# Side-chain chemistry of a minibinder against CcmK homolog 2

A site that mixes exposed hydrocarbon with charge asks two things of a binder: to cover the nonpolar surface, and to compensate any polar group that it strips of water. Carbon dioxide-concentrating mechanism protein CcmK homolog 2, from Clostridia, poses this problem to a 90-residue minibinder. Every structure and change in binding described here is computed, and none is measured.

Target sequence: MGKSYGFIEITGVVAAINALDIMCKTADVELASWERKLGGRLVTLIVQGDVSAVTAAVNAAVEQAIKKPASYAVIANPHEEIVKLVELSASRWKKKQQENPETALESKNSSEK

Starting binder: DEEEEEEEADEIILDMLQALQAARILKRLHGRNDPAARELKKSKLRVFKSSLSRVKEKGARVKDEAVSKELVAEFLSTMRAYERAILANQ

The predicted pose of the binder on its target:
Amino acid sequence: MGKSYGFIEITGVVAAINALDIMCKTADVELASWERKLGGRLVTLIVQGDVSAVTAAVNAAVEQAIKKPASYAVIANPHEEIVKLVELSASRWKKKQQENPETALESKNSSEK
Amino acid sequence: DEEEEEEEADEIILDMLQALQAARILKRLHGRNDPAARELKKSKLRVFKSSLSRVKEKGARVKDEAVSKELVAEFLSTMRAYERAILANQ
């Protein structure tokens, strides 16, 4: 299906940036949202794409990131409740980024339908 | 004040992530010149540059231990290298 999420939870903003770089160069995934805890020392990245892309991206980040992720997961065909939570998380950033009422990270250009 | 400072740092982190994602998409599109690729490159270049501009602006005043001025400077240096690679035409 077209809606799978990948989760990477990693220690530190630098490691999170490194992990996203690895995921984006490995497969066609997009950042759906992110969170941080513990004053920014624990960062969770949420990416989305088809299941094969998300799986490849997460596996690559686990293998190649400069720090071992504290946790990671792939959720294929997520339940509606998971989608709602991801979208709620993303809405924090959409409000702050622009007045466009689309999903924050998924609709930055007109190619998104 | 701590909440406001954390929110500003979060915005910088998001801008960094958006710039990085845009740069990787642009790199993947390198060498592609069909009309759809050209439009996507234009859109992603806009995101890349605007996100970097915001990182520069906000990074100068960041007050968060996880987002240091050294991190911002190192990130911007890396993105400048990506920009050069993206704009390099042969």

The binder's first helix supplies most of the starting interface, lying across target V13, I17, L20, L31 and W34 and reaching the charged D21, D28 and R36. Its other two helices and a loop add further contacts. Each variant carries one binder mutation, made on and compared with the incumbent, the best design so far.

## 1. L17D

As a result of L17D, much predicted affinity is lost. The helix 1 leucine rests against target I17, L20, L31 and W34, whereas the aspartate variant cannot be placed with confidence. Burying a carboxylate among these nonpolar groups probably costs hydration and returns little.

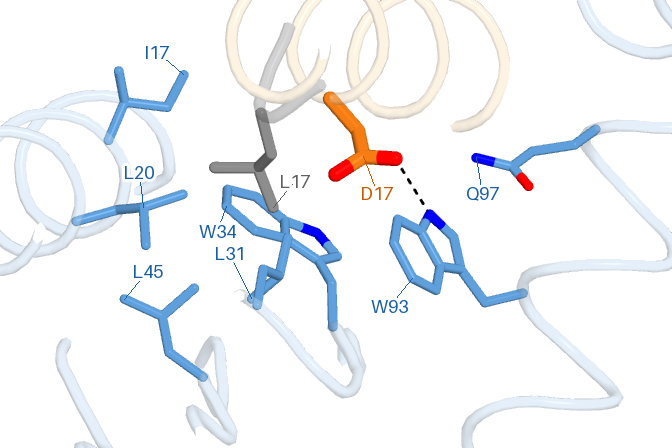
L17D beside target I17, L20, L31 and W34, with the old side chain gray, the new one orange and target residues blue. In every panel, a dashed line is a polar contact in that particular model; the discussion ignores those that don't recur across predictions.

## 2. A66V

For A66V, the affinity prediction points sharply down. The loop alanine lies against target G40, and with valine no reliable binding geometry emerges. A close approach to glycine may leave little room for a larger side chain.

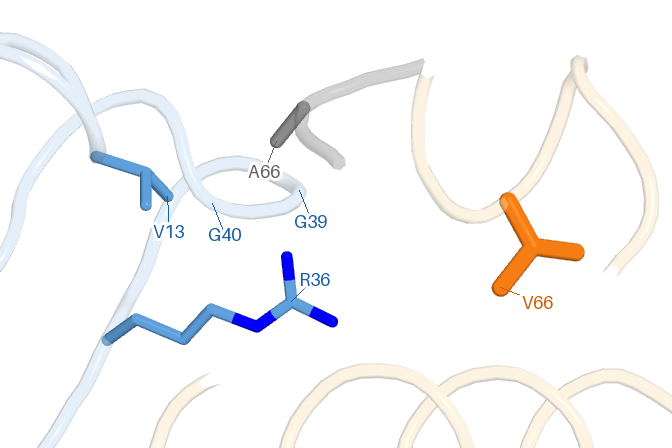
A66V laid onto the earlier design's pose, near target V13, R36, G39 and G40.

## 3. R28V

The R28V variant is expected to bind more weakly than the incumbent. This helix 1 arginine hydrogen-bonds to the backbone of target C24 and A27 and forms a salt bridge with D28. Valine's side chain can do neither, which may explain why the variant's placement is uncertain.

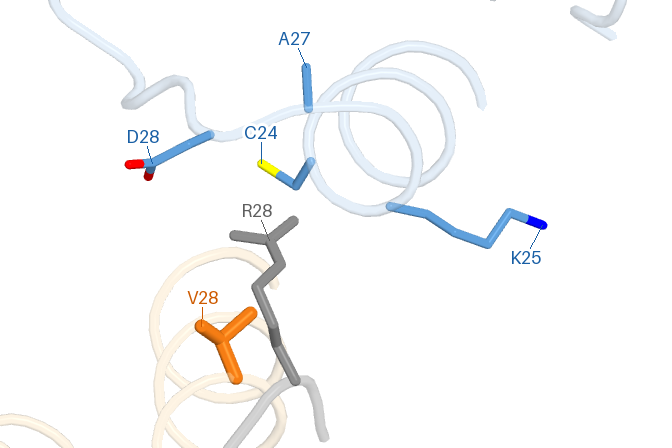
R28V with target C24, K25, A27 and D28.

## 4. V47M

In the model, the V47M variant associates about as readily as the incumbent, and it is not retained. Neither residue at this helix 2 position touches the target consistently. A hydrogen bond appears between binder Q18 and target Q97, without evident benefit.

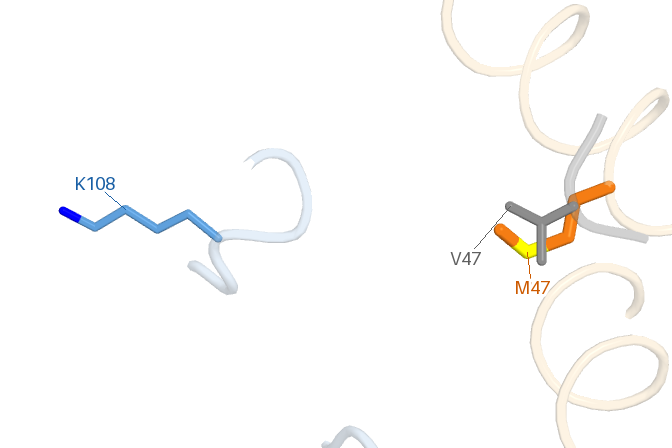
V47M with target K108.

## 5. R24K

With R24K, predicted affinity toward the target falls. The helix 1 arginine pairs with target D21 and lies against C24 and the like-charged K25. Lysine keeps the salt bridge and packs against target D21 and C24, but no longer K25. Charge alone therefore seems insufficient, and the broad guanidinium group may fit better.

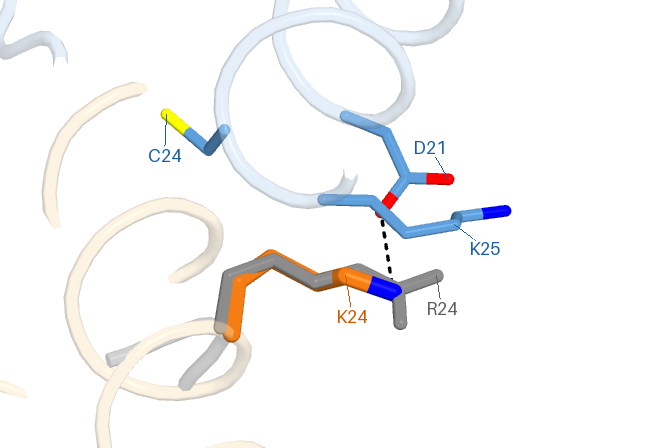
R24K with target D21, C24 and K25.

## 6. Q21K

Q21K registers a large drop in computed affinity. The helix 1 glutamine touches target C24 and hydrogen-bonds to the backbone of L31; the lysine variant has no dependable pose. Lysine may be unable to reproduce that bond in the space available.

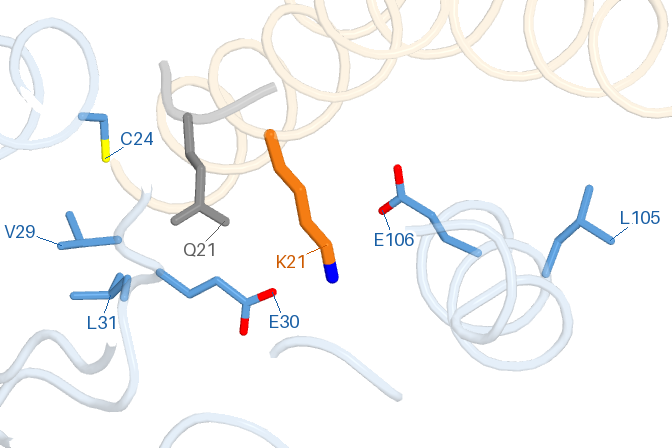
Q21K with target C24, V29, E30 and L31.

## 7. D64E

The D64E variant is predicted to show far weaker binding than the incumbent. The loop aspartate forms a salt bridge with target R36, but with glutamate the complex is poorly defined. Since the charge is unchanged, the extra methylene may disturb the bridge geometry or the loop's shape.

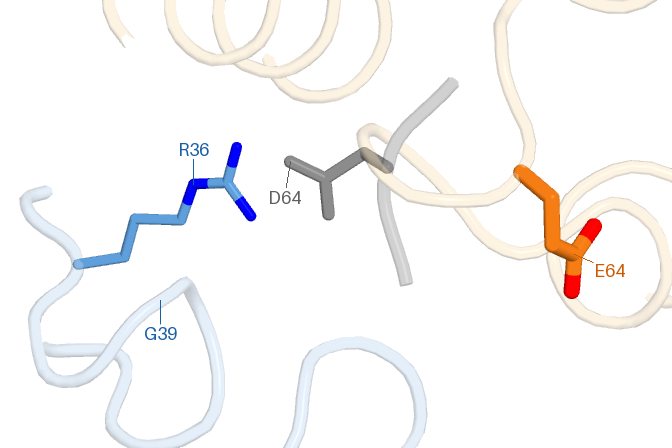
D64E laid onto the earlier design's pose, beside target R36 and G39.

## 8. Q21E

The Q21E variant is modelled to associate about as readily as the incumbent, so glutamine stays. Glutamate keeps the hydrogen bond to the target L31 backbone and trades contact with C24 for L31 and the like-charged E30. Elsewhere, binder E6 loses its backbone hydrogen bond to target R36, and binder A66 leaves target G40. Taken with Q21K, this suggests that the bond to L31 matters more than complementing the nearby charge.

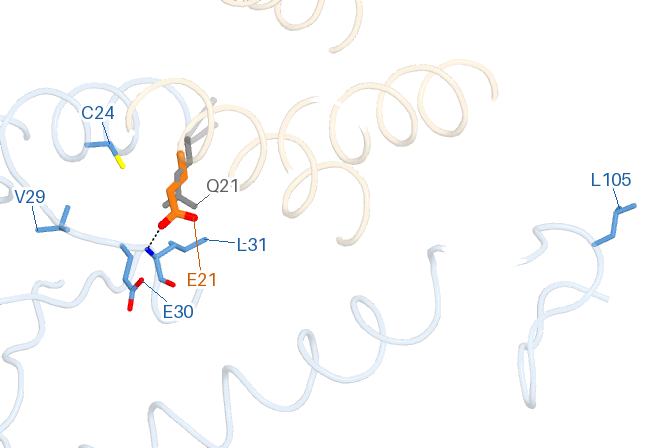
Q21E with target C24, V29, E30 and L31.

## 9. K44R

As a result of K44R, predicted affinity is essentially neither gained nor lost. Neither basic side chain makes a lasting target contact from this helix 2 position, and the starting design remains the incumbent.

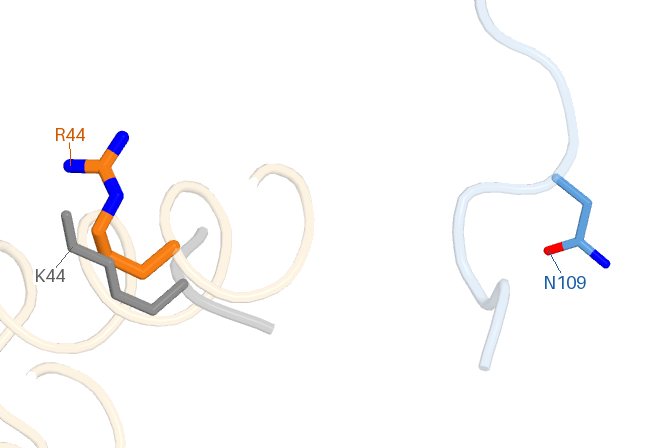
K44R with target N109.

## 10. I13P

For I13P, computed affinity is steeply down. The isoleucine fits against target V13, W34 and R36, while the proline variant finds no convincing placement. Proline lacks the amide hydrogen that a helix uses, so it probably distorts helix 1 as well as removing that packing.

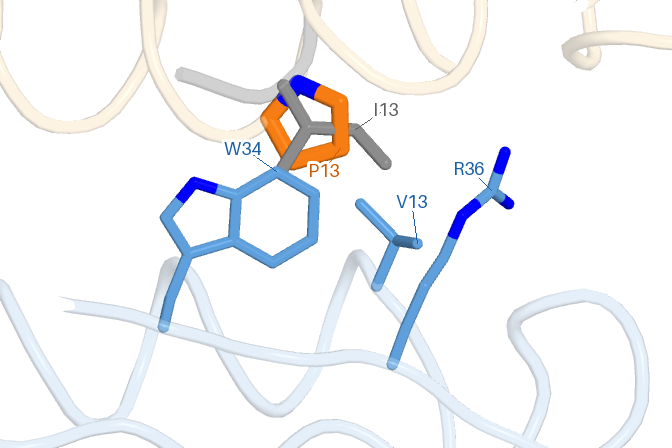
I13P laid onto the earlier design's pose, with target V13, W34 and R36.

## 11. I25K

The I25K variant is expected to bind far more strongly than the incumbent, and replaces it. The helix 1 isoleucine has no stable target partner, whereas lysine forms a salt bridge with target D28. Binder R28 also gains a hydrogen bond to the target K25 backbone and packing against A27 and D28. These additions apparently outweigh the loss of contacts from binder E6 to target R36 and from binder A66 to target G40.

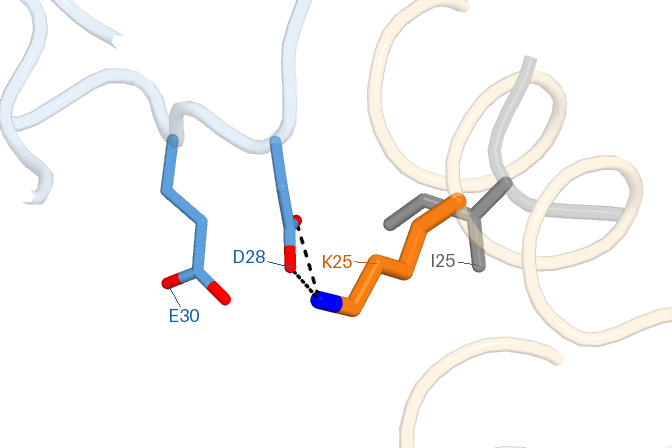
I25K with target D28 and E30.

## 12. A66W

The A66W variant associates less readily in the model, and is set aside. In the incumbent, alanine only grazes target V13, R36 and G40, and tryptophan establishes no persistent contact. Binder E6 gains a salt bridge to target R36 and binder L71 reaches target I17, but these do not compensate. As with valine, added bulk seems to suit this loop position poorly.

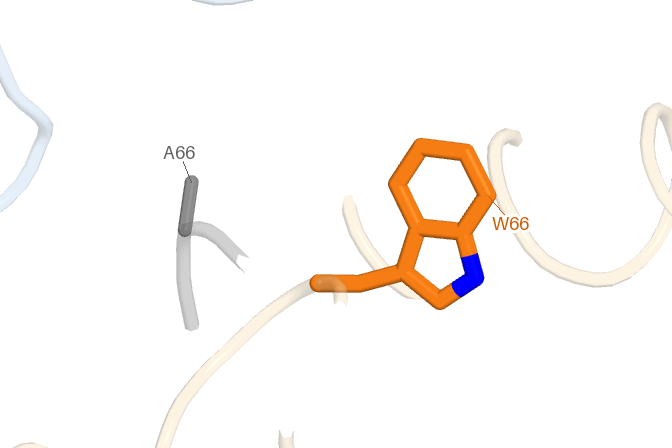
A66W with the old binder laid onto the new pose and no target residue close enough to draw.

## 13. L40R

With L40R, predicted affinity is gained, and the mutation joins I25K in the incumbent. Neither residue at this helix 2 position engages the target steadily. Binder A66 regains target G40, and binder Q21 shifts its packing from target L31 to C24. The effect may be indirect, as the contacts do not clearly explain it.

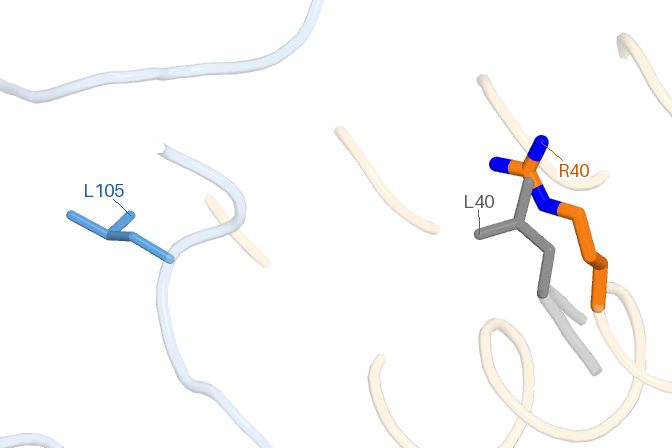
L40R with target L105.

## 14. Y82R

Y82R sends the affinity prediction sharply down. In the incumbent, this helix 3 tyrosine hydrogen-bonds to target D21; with arginine, the binding mode is unresolved. Although arginine could pair with an aspartate, binder R24 already does so here, and another cation may be a poor substitute for the ring and its neutral hydroxyl.

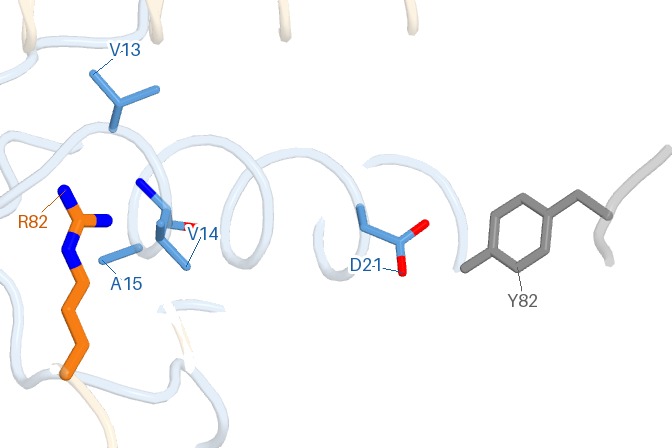
Y82R laid onto the earlier design's pose, with target V13, V14, A15 and D21.

## 15. L20R

The L20R variant is predicted to bind far more weakly than the incumbent. The binder's helix 1 leucine sits against target I17, L20 and D21, and arginine leaves no trustworthy pose. Despite the nearby acid, the position is probably too nonpolar and enclosed for a long, charged side chain.

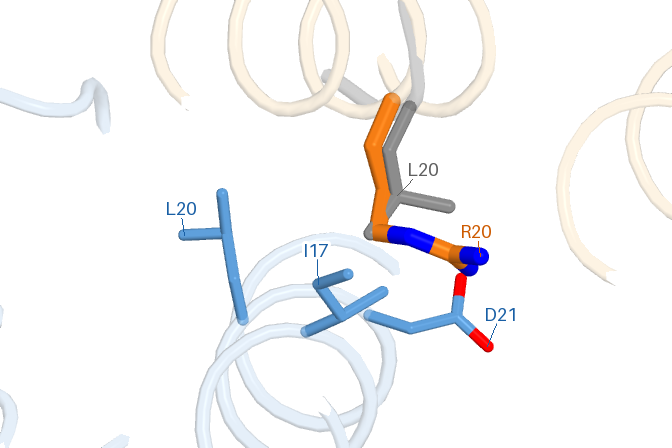
L20R laid onto the earlier design's pose, with target I17, L20 and D21.

## 16. R24M

The R24M variant is computed to associate far less readily than the incumbent. Methionine keeps only the contact with target C24, giving up the D21 salt bridge, and the binder shifts. Binder L20, Q21 and K25 lose their contacts with target I17, C24 and D28, respectively. The milder penalty for lysine, albeit on an earlier incumbent, suggests that this charge pair helps hold helix 1 in register.

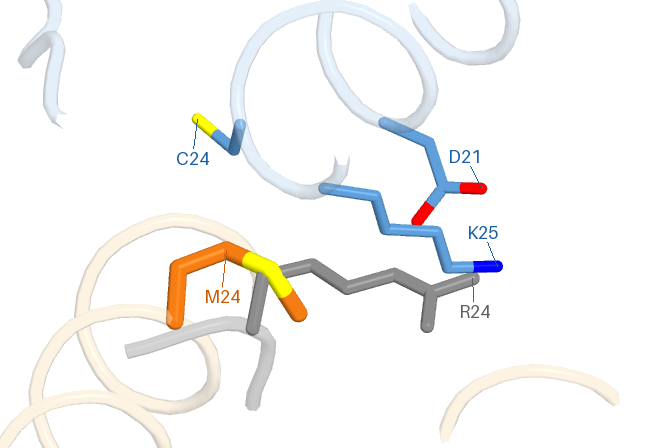
R24M with target D21, C24 and K25.

## 17. L17F

As a result of L17F, predicted affinity rises, and the variant becomes the incumbent. Phenylalanine preserves the contacts with target I17, L20, L31 and W34 and also reaches L45, while binder Q21 moves its packing from target C24 back to L31. The larger ring probably fills the hydrophobic pocket more completely, consistent with the poor result for aspartate.

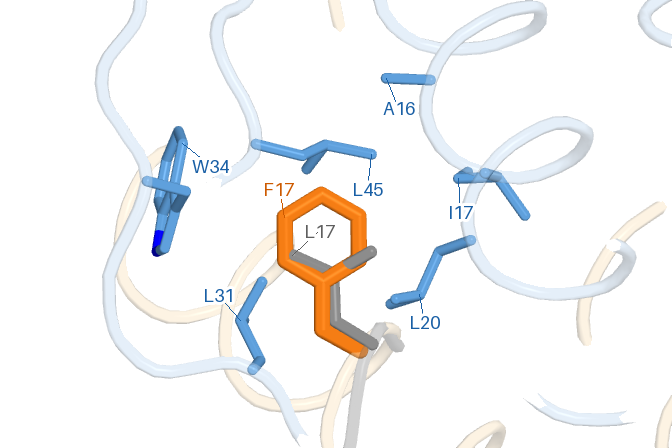
L17F with target I17, L20, L31, W34 and L45.

## What the predictions favor

The best design carries L17F, I25K and L40R, and its predicted binding is far stronger than that of the starting binder.

Final binder: DEEEEEEEADEIILDMFQALQAARKLKRLHGRNDPAARERKKSKLRVFKSSLSRVKEKGARVKDEAVSKELVAEFLSTMRAYERAILANQ

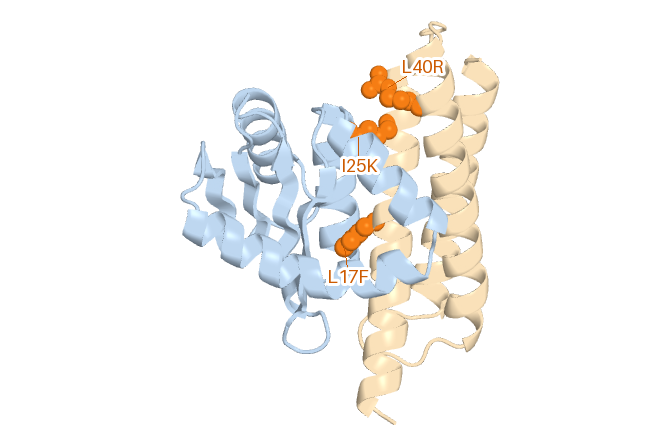
The whole final complex, with the target pale blue, the binder pale orange and the side chains changed by L17F, I25K and L40R as orange spheres.

The predictions favor a nonpolar center on helix 1. Binder I13, F17 and L20 cover the target surface around V13, I17, L31 and W34, with phenylalanine the best residue tried at position 17. Binder L71 and F75 extend this cover, although neither is tested.

Around that center, they favor specific polar partners: arginine at binder position 24 and tyrosine at 82 for target D21, lysine at 25 for target D28, and arginine at 28 for the adjacent target backbone. Binder position 21 accepts glutamine or glutamate, both of which bond to the target L31 backbone. The binder loop does best with aspartate at 64, facing target R36, and a small alanine at 66. Arginine is preferred to leucine at 40, for no clear structural reason.

The predictions disfavor charge in the nonpolar center, proline within helix 1, added bulk at position 66, and nonpolar replacements for binder R24 or R28. Even R24K and D64E lower predicted affinity, so a salt-bridge partner for this target appears to need a suitable length and shape as well as the complementary charge.